Biochemist: The target is the RlpA-like protein double-psi beta-barrel domain-containing protein from unclassified Candidatus Omnitrophota, and the binder is a nanobody, each numbered sequentially along its chain.
Target sequence: MHEKVDAIFTSEVVKYGAASWYSESDPHINRHTANGEIFDDTAWTCASWEYPFGTFLEVTNIATWESVVCRVNDRGPAKRLGRRIDLTKSAFRQIGDLRKGLIQVRVISLKK
Starting nanobody: QVQLVESGGGLVQAGGSLRLSCAASGSIFRIVNWGWYRQAPGKQREVVATSSLYGPPNYADSVKGRFTISRDNDKNTVDLQMNNLKPEDTADYYCRAVMIPSSTGAGPYWGQGTQVTVSS

Computed backbone of the complex, before any changes:
């Protein structure tokens, strides 16, 4: 049996923090994200201040170690909220209970 | 389109070992996270082990030291080596793959499952 590892060999800064979700039904959500796309609650996208638009992030719930990948297309969450990242409803649902509102996550940028 | 197919399940005596495998086929670009999940009758599906491209694998407390997840990125496979099996490990086992989202799909992919029965 061939044992072969084809991994991304970059040393990335792992970031931890709170993740929340946002939805097009929220009256404070713009119809367009910060990069100009139409907001789409069903897409796996995310809002971050820390990564360029188009960056793919692996977002992992550290209580369960379940993950989702999102594409950065927006800015936020508001700095006063003390959160690291906001996910669309559909992305958050893959790793957390929408009713809890906040989960603790590990965030890793996926590089080419 | 991506399909995941599990194999390697079966009946085994307590204390025994099994190796599960999951192979992905179809339009695969890059699998970021593999997971093994299980569901016993009447219970919710639970995470057993996960493997990301970064960092060490993670395991449920109930299987630490007994189960080992491993992946082959060239073959797009993930395995679960299960040692010292106990009757409480009896369940349907499912693999899950998370990929970079594309314009044609963003959901995770799941296999159909493979049954593991551990007799006392």
């Amino acid at each position: 049996m061939h044992e072969k590892v084809d991994a991304i060999f970059t040393s990335e800064v792992v970031k931890y923090g709170a993740a929340s979700w946002y939805s097009e039904s929220d009256p404070h959500i713009n119809r367009h994200t910060a990069n100009g796309e139409i907001f789409d609650d069903t897409a796996w996208t995310c809002a971050s201040w820390e990564y360029p638009f188009g960056t793919f992030l692996e977002v992992t719930n550290i209580a369960t170690w379940e993950s989702v990948v999102c594409r950065v297309n927006d800015r936020g969450p508001a700095k006063r909220l003390g959160r690291r990242i906001d996910l669309t409803k559909s992305a958050f649902r893959q790793i957390g209970d929408l009713r809890k509102g906040l989960i603790q996550v590990r965030v890793i940028s996926l590089k080419k | 389109q991506v399909q995941l197919v599990e194999s390697g399940g079966g009946l085994v005596q307590a204390g025994g070992s099994l190796r599960l495998s999951c192979a992905a086929s179809g339009s695969i670009f890059r699998i970021v996270n593999w997971g093994w999940y299980r569901q016993a009758p009447g219970k919710q599906r639970e995470v057993v082990a996960t493997s990301s491209l970064y960092g060490p694998p993670n395991y449920a407390d109930s299987v630490k030291g007994r189960f080992t997840i491993s992946r082959d990125n060239d073959k797009n496979t993930v395995d679960l080596q299960m040692n010292n099996l106990k009757p409480e490990d009896t369940a349907d086992y499912y693999c899950r793959a998370v990929m970079i989202p594309s314009s044609t799909g963003a959901g995770p992919y799941w296999g159909q499952g493979t049954q593991v029965t551990v007799s006392s």
Structures and binding effects here are all computed, not measured, and may be wrong. The first design is R30→L/G107→I. In CDR1, R30 only grazes the target's I8, K111 and K112; in CDR3, G107 just brushes its W44. What happens?

Structural biologist: It ranks about level, so the starting nanobody stays the working design. L30 has no lasting contact and I107 still only brushes W44. Probably little changes because neither original residue holds much.

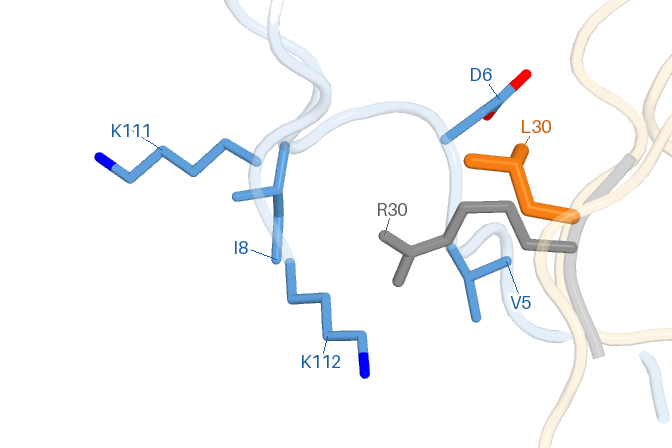
Close-up of R30→L, with the old side chain gray, the new one orange and the target's V5, D6, I8, K111 and K112 blue. These views use one predicted model apiece and draw its polar contacts as dashes; the discussion ignores those that don't recur across predictions.

Biochemist: Next is R30→Y/V32→H/S52→T. V32, in CDR1, rests against the target's E58, V69 and L110, while S52, in CDR2, hydrogen-bonds to E58.

Structural biologist: This one ranks worse and is dropped. Y30 does settle on V5 and I8, and H32 hydrogen-bonds to E58. But T52 only skims E58, the pose shifts, N33 loses its own bond to E58, and V98 comes away from V68 and V69. The new contacts may not repay those losses, though three changes together can't be told apart.

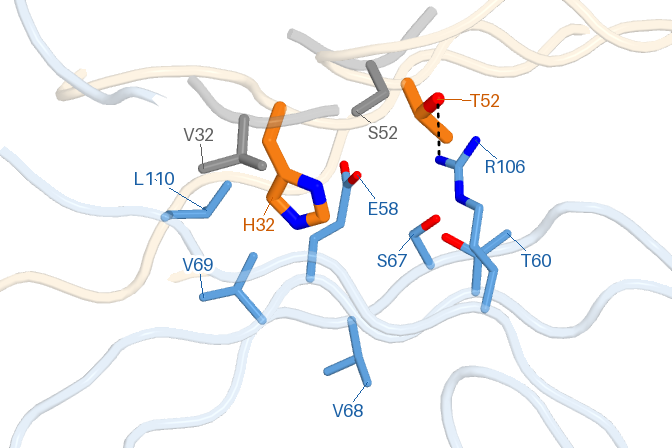
Close-up of V32→H and S52→T beside the target's E58, T60, S67, V68, V69, R106 and L110.

Biochemist: Then R30→K alone, which keeps the positive charge near the target's I8, K111 and K112.

Structural biologist: Predicted affinity is about the same, and the change isn't kept. K30 makes no steady contact, although P56 now leans on the target's F9. A positive side chain has little to gain beside two lysines, which may be why this spot is so indifferent.

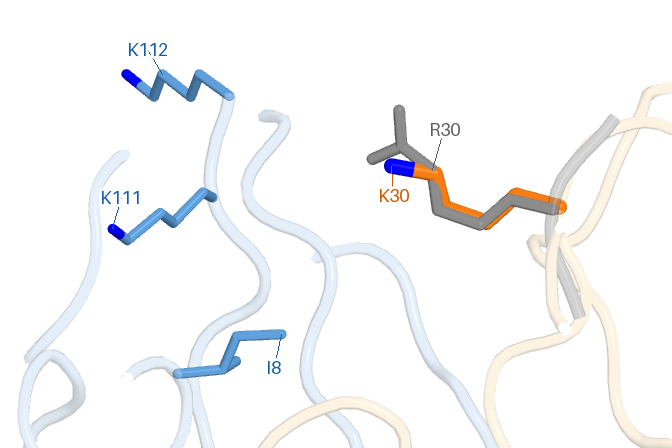
Close-up of R30→K near the target's I8, K111 and K112.

Biochemist: P108→A comes next. P108 is late in CDR3, against the target's W44 and Q94.

Structural biologist: Predicted affinity is higher, so A108 joins the working design. It keeps W44 but gives up Q94. Elsewhere, S52 and the backbone of Y54 gain hydrogen bonds to the target's R106, and N58 gains one to W65, while N33 loses its bond to E58. Perhaps the smaller side chain lets the nanobody settle better; this change was made alone, so the gain belongs to it.

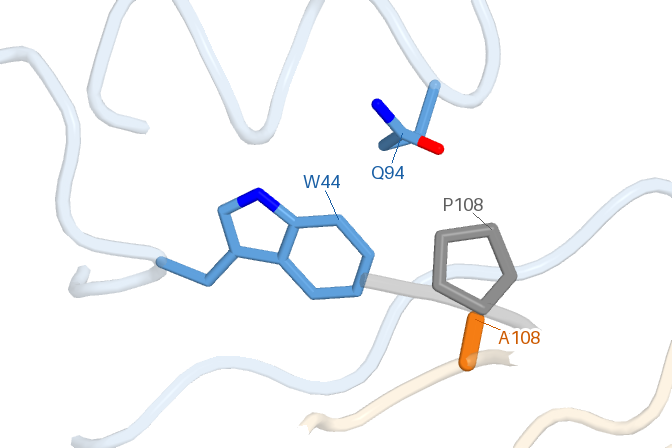
Close-up of P108→A with the target's W44 and Q94.

Biochemist: On that background, S103→D/A108→G. S103 touches nothing steadily, and A108 sits against W44.

Structural biologist: It ranks better again, and both changes are carried forward. Yet the contacts don't say why: D103 still reaches nothing steady, G108 merely skims W44, and R96 loses its hydrogen bond to the backbone of the target's S67. Nor can the two changes be separated.

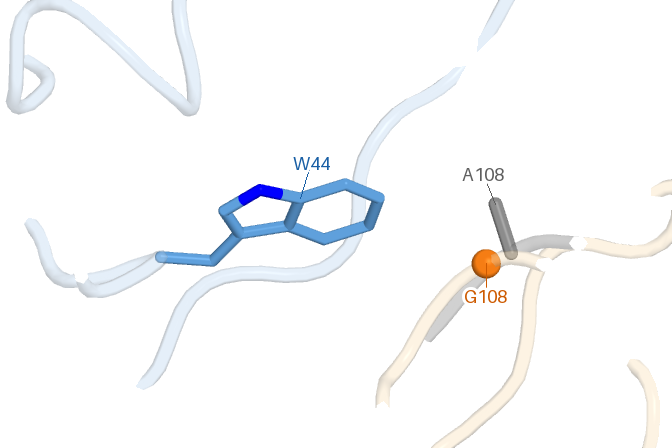
Close-up of A108→G next to the target's W44.

Biochemist: Now N33→D/P56→Y. N33, in CDR1, hydrogen-bonds to the target's S67 and rests against it; P56, in CDR2, grazes F9.

Structural biologist: Predicted affinity is far lower, and the working design is unchanged. The model finds no placement it trusts, so there are no new contacts to read. One suspicion is that an acid at 33 sits badly so near the target's acidic E58, but Y56 could share the blame.

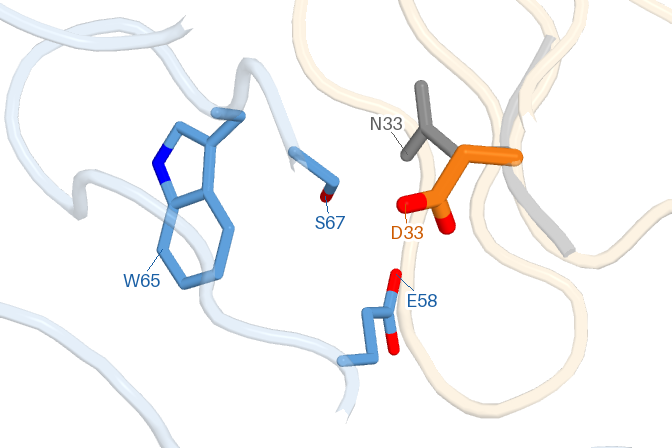
N33→D laid onto the earlier design's pose, with the target's E58, W65 and S67.

Biochemist: N58→Y is a single change. N58, in CDR2, hydrogen-bonds to the target's W65 and rests against it.

Structural biologist: It ranks worse, so N58 stays. Y58 still lies against W65 but loses the hydrogen bond. The pose shifts, and Y37 loses its bond to the target's E66, though R96 regains the backbone of S67. The bulkier ring probably doesn't fit without moving its surroundings.

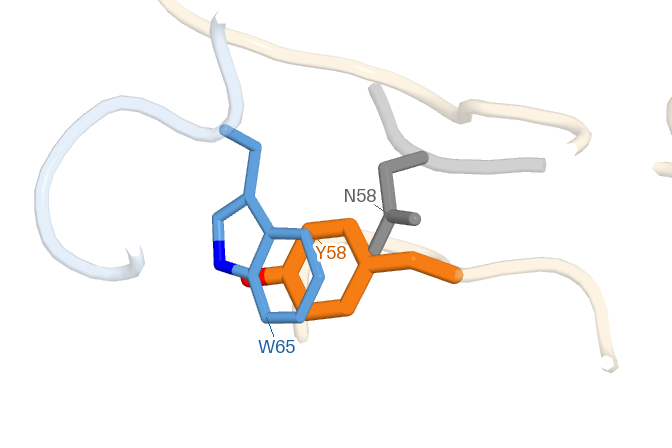
Close-up of N58→Y against the target's W65.

Biochemist: Y54→L/P101→L/G105→R follows. In CDR2, Y54 rests on the target's I108 and L110, and its backbone hydrogen-bonds to R106. In CDR3, P101 sits on F56 and G105 touches nothing steadily.

Structural biologist: Predicted affinity is higher, and all three changes are kept. L54 now lies on F9 and I108, L101 has no steady contact, and R105 just reaches F56. The pose shifts: D103 forms a salt bridge with the target's K112, V98 meets W44, and R96 again bonds to the backbone of S67. Greasy leucine suits F9 and I108, but no single change can claim the gain.

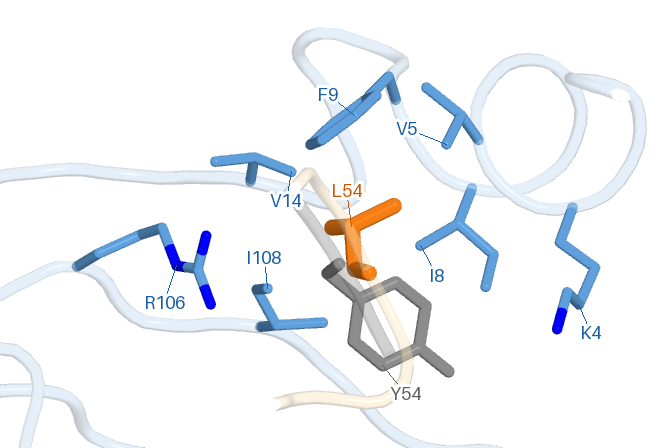
Close-up of Y54→L among the target's K4, V5, I8, F9, V14, R106 and I108.

Biochemist: Next, L53→M/G55→S/I100→F. L53 and G55, in CDR2, graze the target's L110 and V5. I100, in CDR3, is held against F56 and L110.

Structural biologist: This ranks far worse and is set aside. On paper it looks reasonable: F100 touches the same two residues, and S55 gains a hydrogen bond to R106. V98 leaves W44 and S67, and the D103 salt bridge is lost, but the contacts don't clearly explain so large a drop.

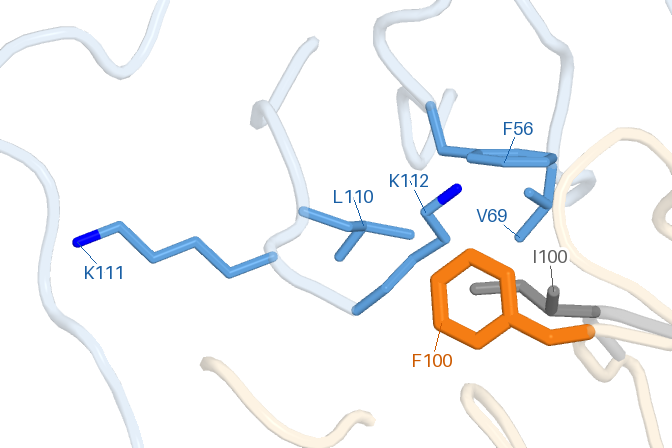
Close-up of I100→F with the target's F56, V69, L110, K111 and K112.

Biochemist: S52→Y/R96→Y, then. S52 hydrogen-bonds to the target's E58; R96, in CDR3, bonds to Q94 and to the backbone of S67.

Structural biologist: Predicted affinity is lower, and neither change is kept. Y52 swaps E58 for W65, bonding to its backbone and lying against it. Y96 keeps Q94 but loses S67. Nearby, Y37 and V47 no longer rest on E66, perhaps because a large ring at 52 crowds the space serine left open.

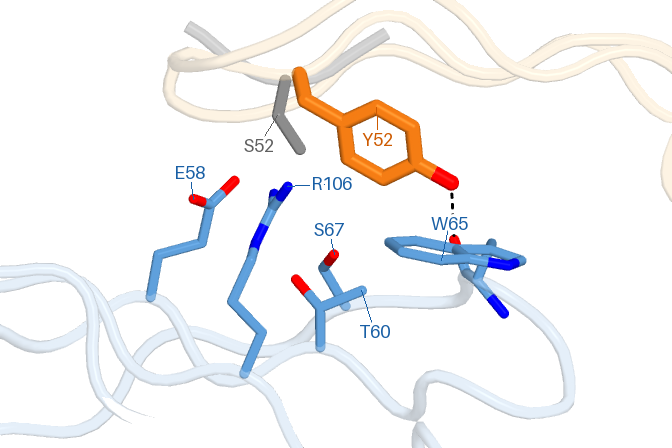
Close-up of S52→Y with the target's E58, T60, W65, S67 and R106.

Biochemist: What about S52→Y/R96→L/G107→K? S52 and R96 start from those same bonds, and G107 brushes W44.

Structural biologist: It ranks far worse, and the working design stands. Y52 touches E58 and T60 and bonds to the backbone of W65, K107 still only brushes W44, and L96 reaches nothing steady. Leucine's side chain can't hydrogen-bond, so both of R96's bonds go, a likely part of the loss.

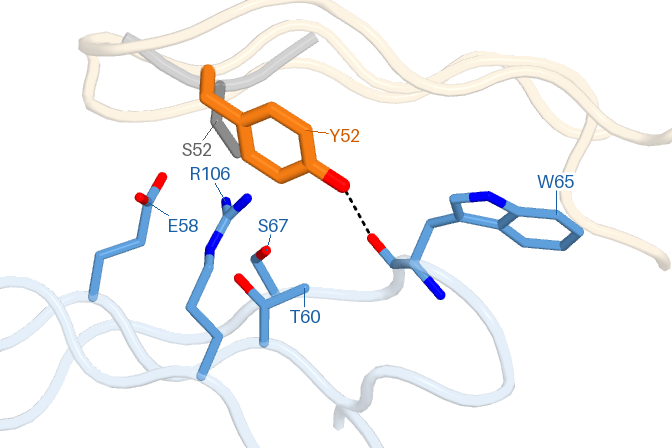
Close-up of S52→Y, here made alongside R96→L and G107→K, with the target's E58, T60, W65, S67 and R106.

Biochemist: G55→A/D103→S/R105→I removes the salt bridge between D103 and the target's K112. G55 only grazes V5, and R105 grazes F56.

Structural biologist: There is no real difference in rank, so the working design keeps its original three residues. S103 skims F56 and R71, I105 skims F56, and A55 skims R106 and I108. L54 gains L110, while T50 loses its bond to the backbone of W65. The salt bridge may be worth little, or the other changes may offset its loss.

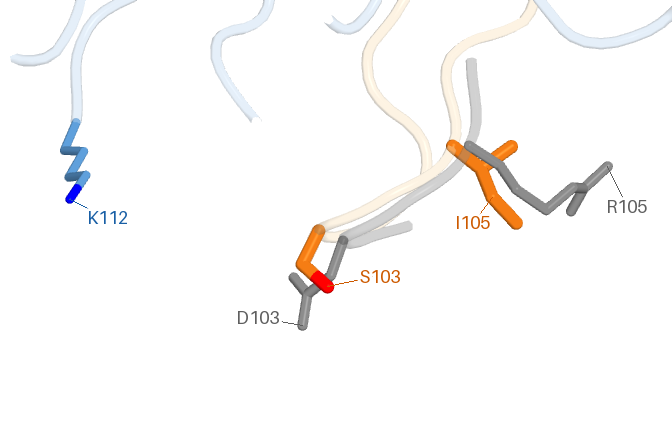
Close-up of D103→S and R105→I near the target's K112.

Biochemist: S52→V/A106→G is next. S52 bonds to E58, and A106, in CDR3, nestles against the target's W44, F56 and V69.

Structural biologist: It ranks worse and isn't adopted. V52 only skims its surroundings, and G106 keeps just a light touch on W44. The pose shifts, and N33 trades E58 for E66 and the backbone of W65. Valine can't replace serine's hydrogen bond, which probably contributes.

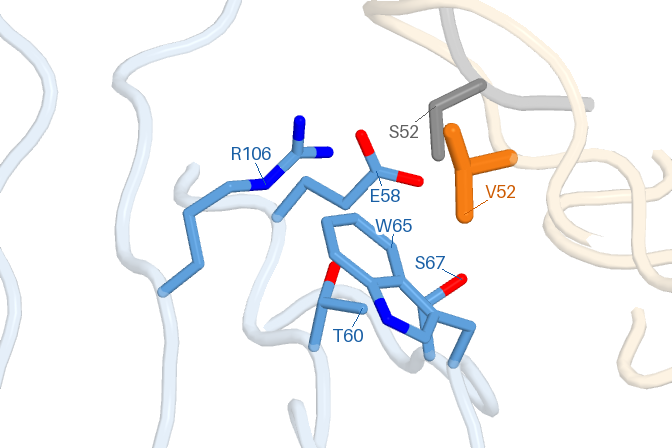
Close-up of S52→V with the target's E58, T60, W65, S67 and R106.

Biochemist: N33→D/S52→D puts two acids where N33 bonds to the target's E58 and S67, and S52 bonds to E58.

Structural biologist: Predicted affinity is far lower, and both are rejected. D52 does form a salt bridge with R106, and D33 keeps S67. But both acids now lie close to E58, and repulsion between like charges is the likely cost.

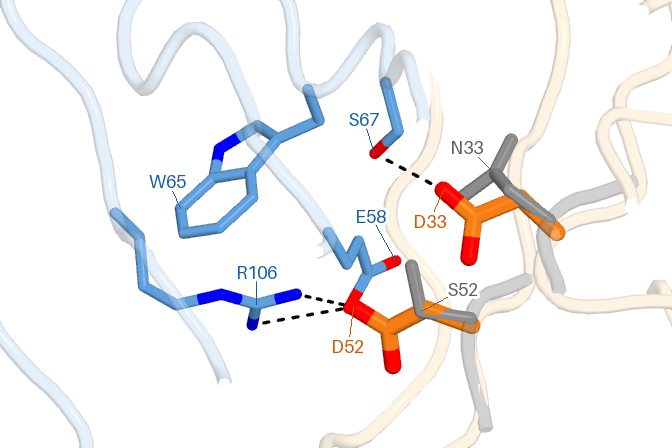
Close-up of N33→D and S52→D with the target's E58, W65, S67 and R106.

Biochemist: V32→M/I100→L swaps one greasy residue for another at two sites. V32 touches E58, V69 and L110; I100 touches F56 and L110.

Structural biologist: Even so, it ranks far worse, and neither is kept. M32 lets go of E58, and L100 trades L110 for F9. L54 loses F9 and A106 loses W44. Side-chain shape may matter here as much as greasiness, but the contacts don't settle it.

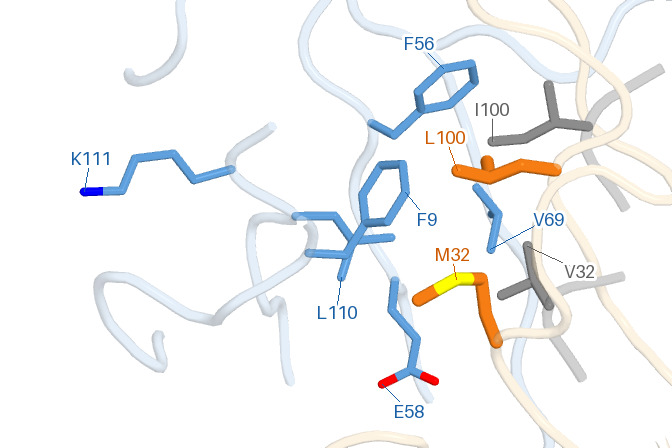
Close-up of V32→M and I100→L with the target's F9, F56, E58, V69, L110 and K111.

Biochemist: And L54→A alone, trimming the leucine that lies on the target's F9 and I108?

Structural biologist: Predicted affinity hardly moves, so L54 stays. A54 only skims R106 and I108. The leucine's extra contact seems to add little by itself.

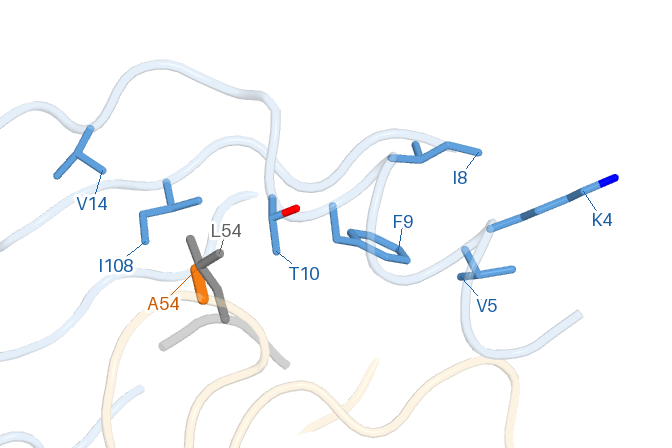
Close-up of L54→A with the target's K4, V5, I8, F9, T10, V14 and I108.

Biochemist: So which design finishes best?

Structural biologist: The working design, carrying Y54→L, P101→L, S103→D, G105→R and P108→G. It ranks far better than the starting nanobody.
Best design: QVQLVESGGGLVQAGGSLRLSCAASGSIFRIVNWGWYRQAPGKQREVVATSSLLGPPNYADSVKGRFTISRDNDKNTVDLQMNNLKPEDTADYYCRAVMILSDTRAGGYWGQGTQVTVSS

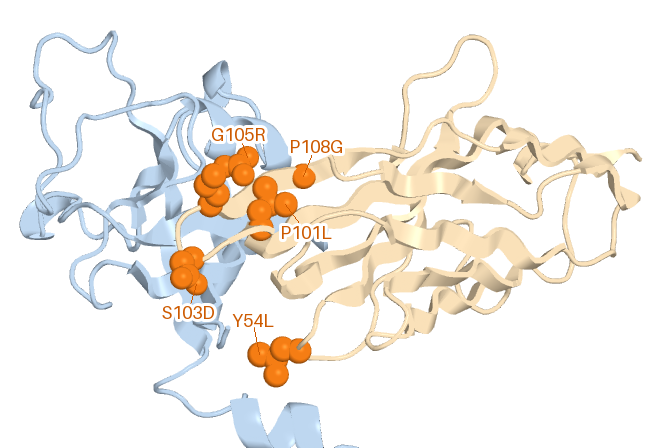
The whole final complex, with the target pale blue, the nanobody pale orange, and side chains that differ from the start shown as orange spheres.

Biochemist: What does this target want from a binder?

Structural biologist: The predictions favor small, uncharged polar residues facing the target's E58: asparagine at 33 and serine at 52. Both designs with an acid at 33 rank far worse, and every replacement at 52 sits in a lower-ranking design, though always with other changes. Asparagine at 58 is the clearest case, since tyrosine there ranks worse on its own. Arginine at 96 looks worth keeping for Q94 and the backbone of S67; both replacements rank worse, but each came with S52→Y.

Biochemist: And the greasy side?

Structural biologist: Valine at 32, isoleucine at 100 and alanine at 106 fit around the target's W44, F56, V69 and L110. Designs that alter them rank worse, even with similar side chains, but again never in isolation. At 108, small is favored: alanine beats proline by itself, while glycine's further gain is shared with S103→D.

Biochemist: Where is there freedom, and what should be avoided?

Structural biologist: Position 30 tolerates leucine or lysine, and 54 tolerates alanine. The salt bridge from D103 to K112 looks optional. The predictions advise against acids beside E58, bulky rings at 52 or 58, and trusting a new contact to make up for a disturbed neighborhood.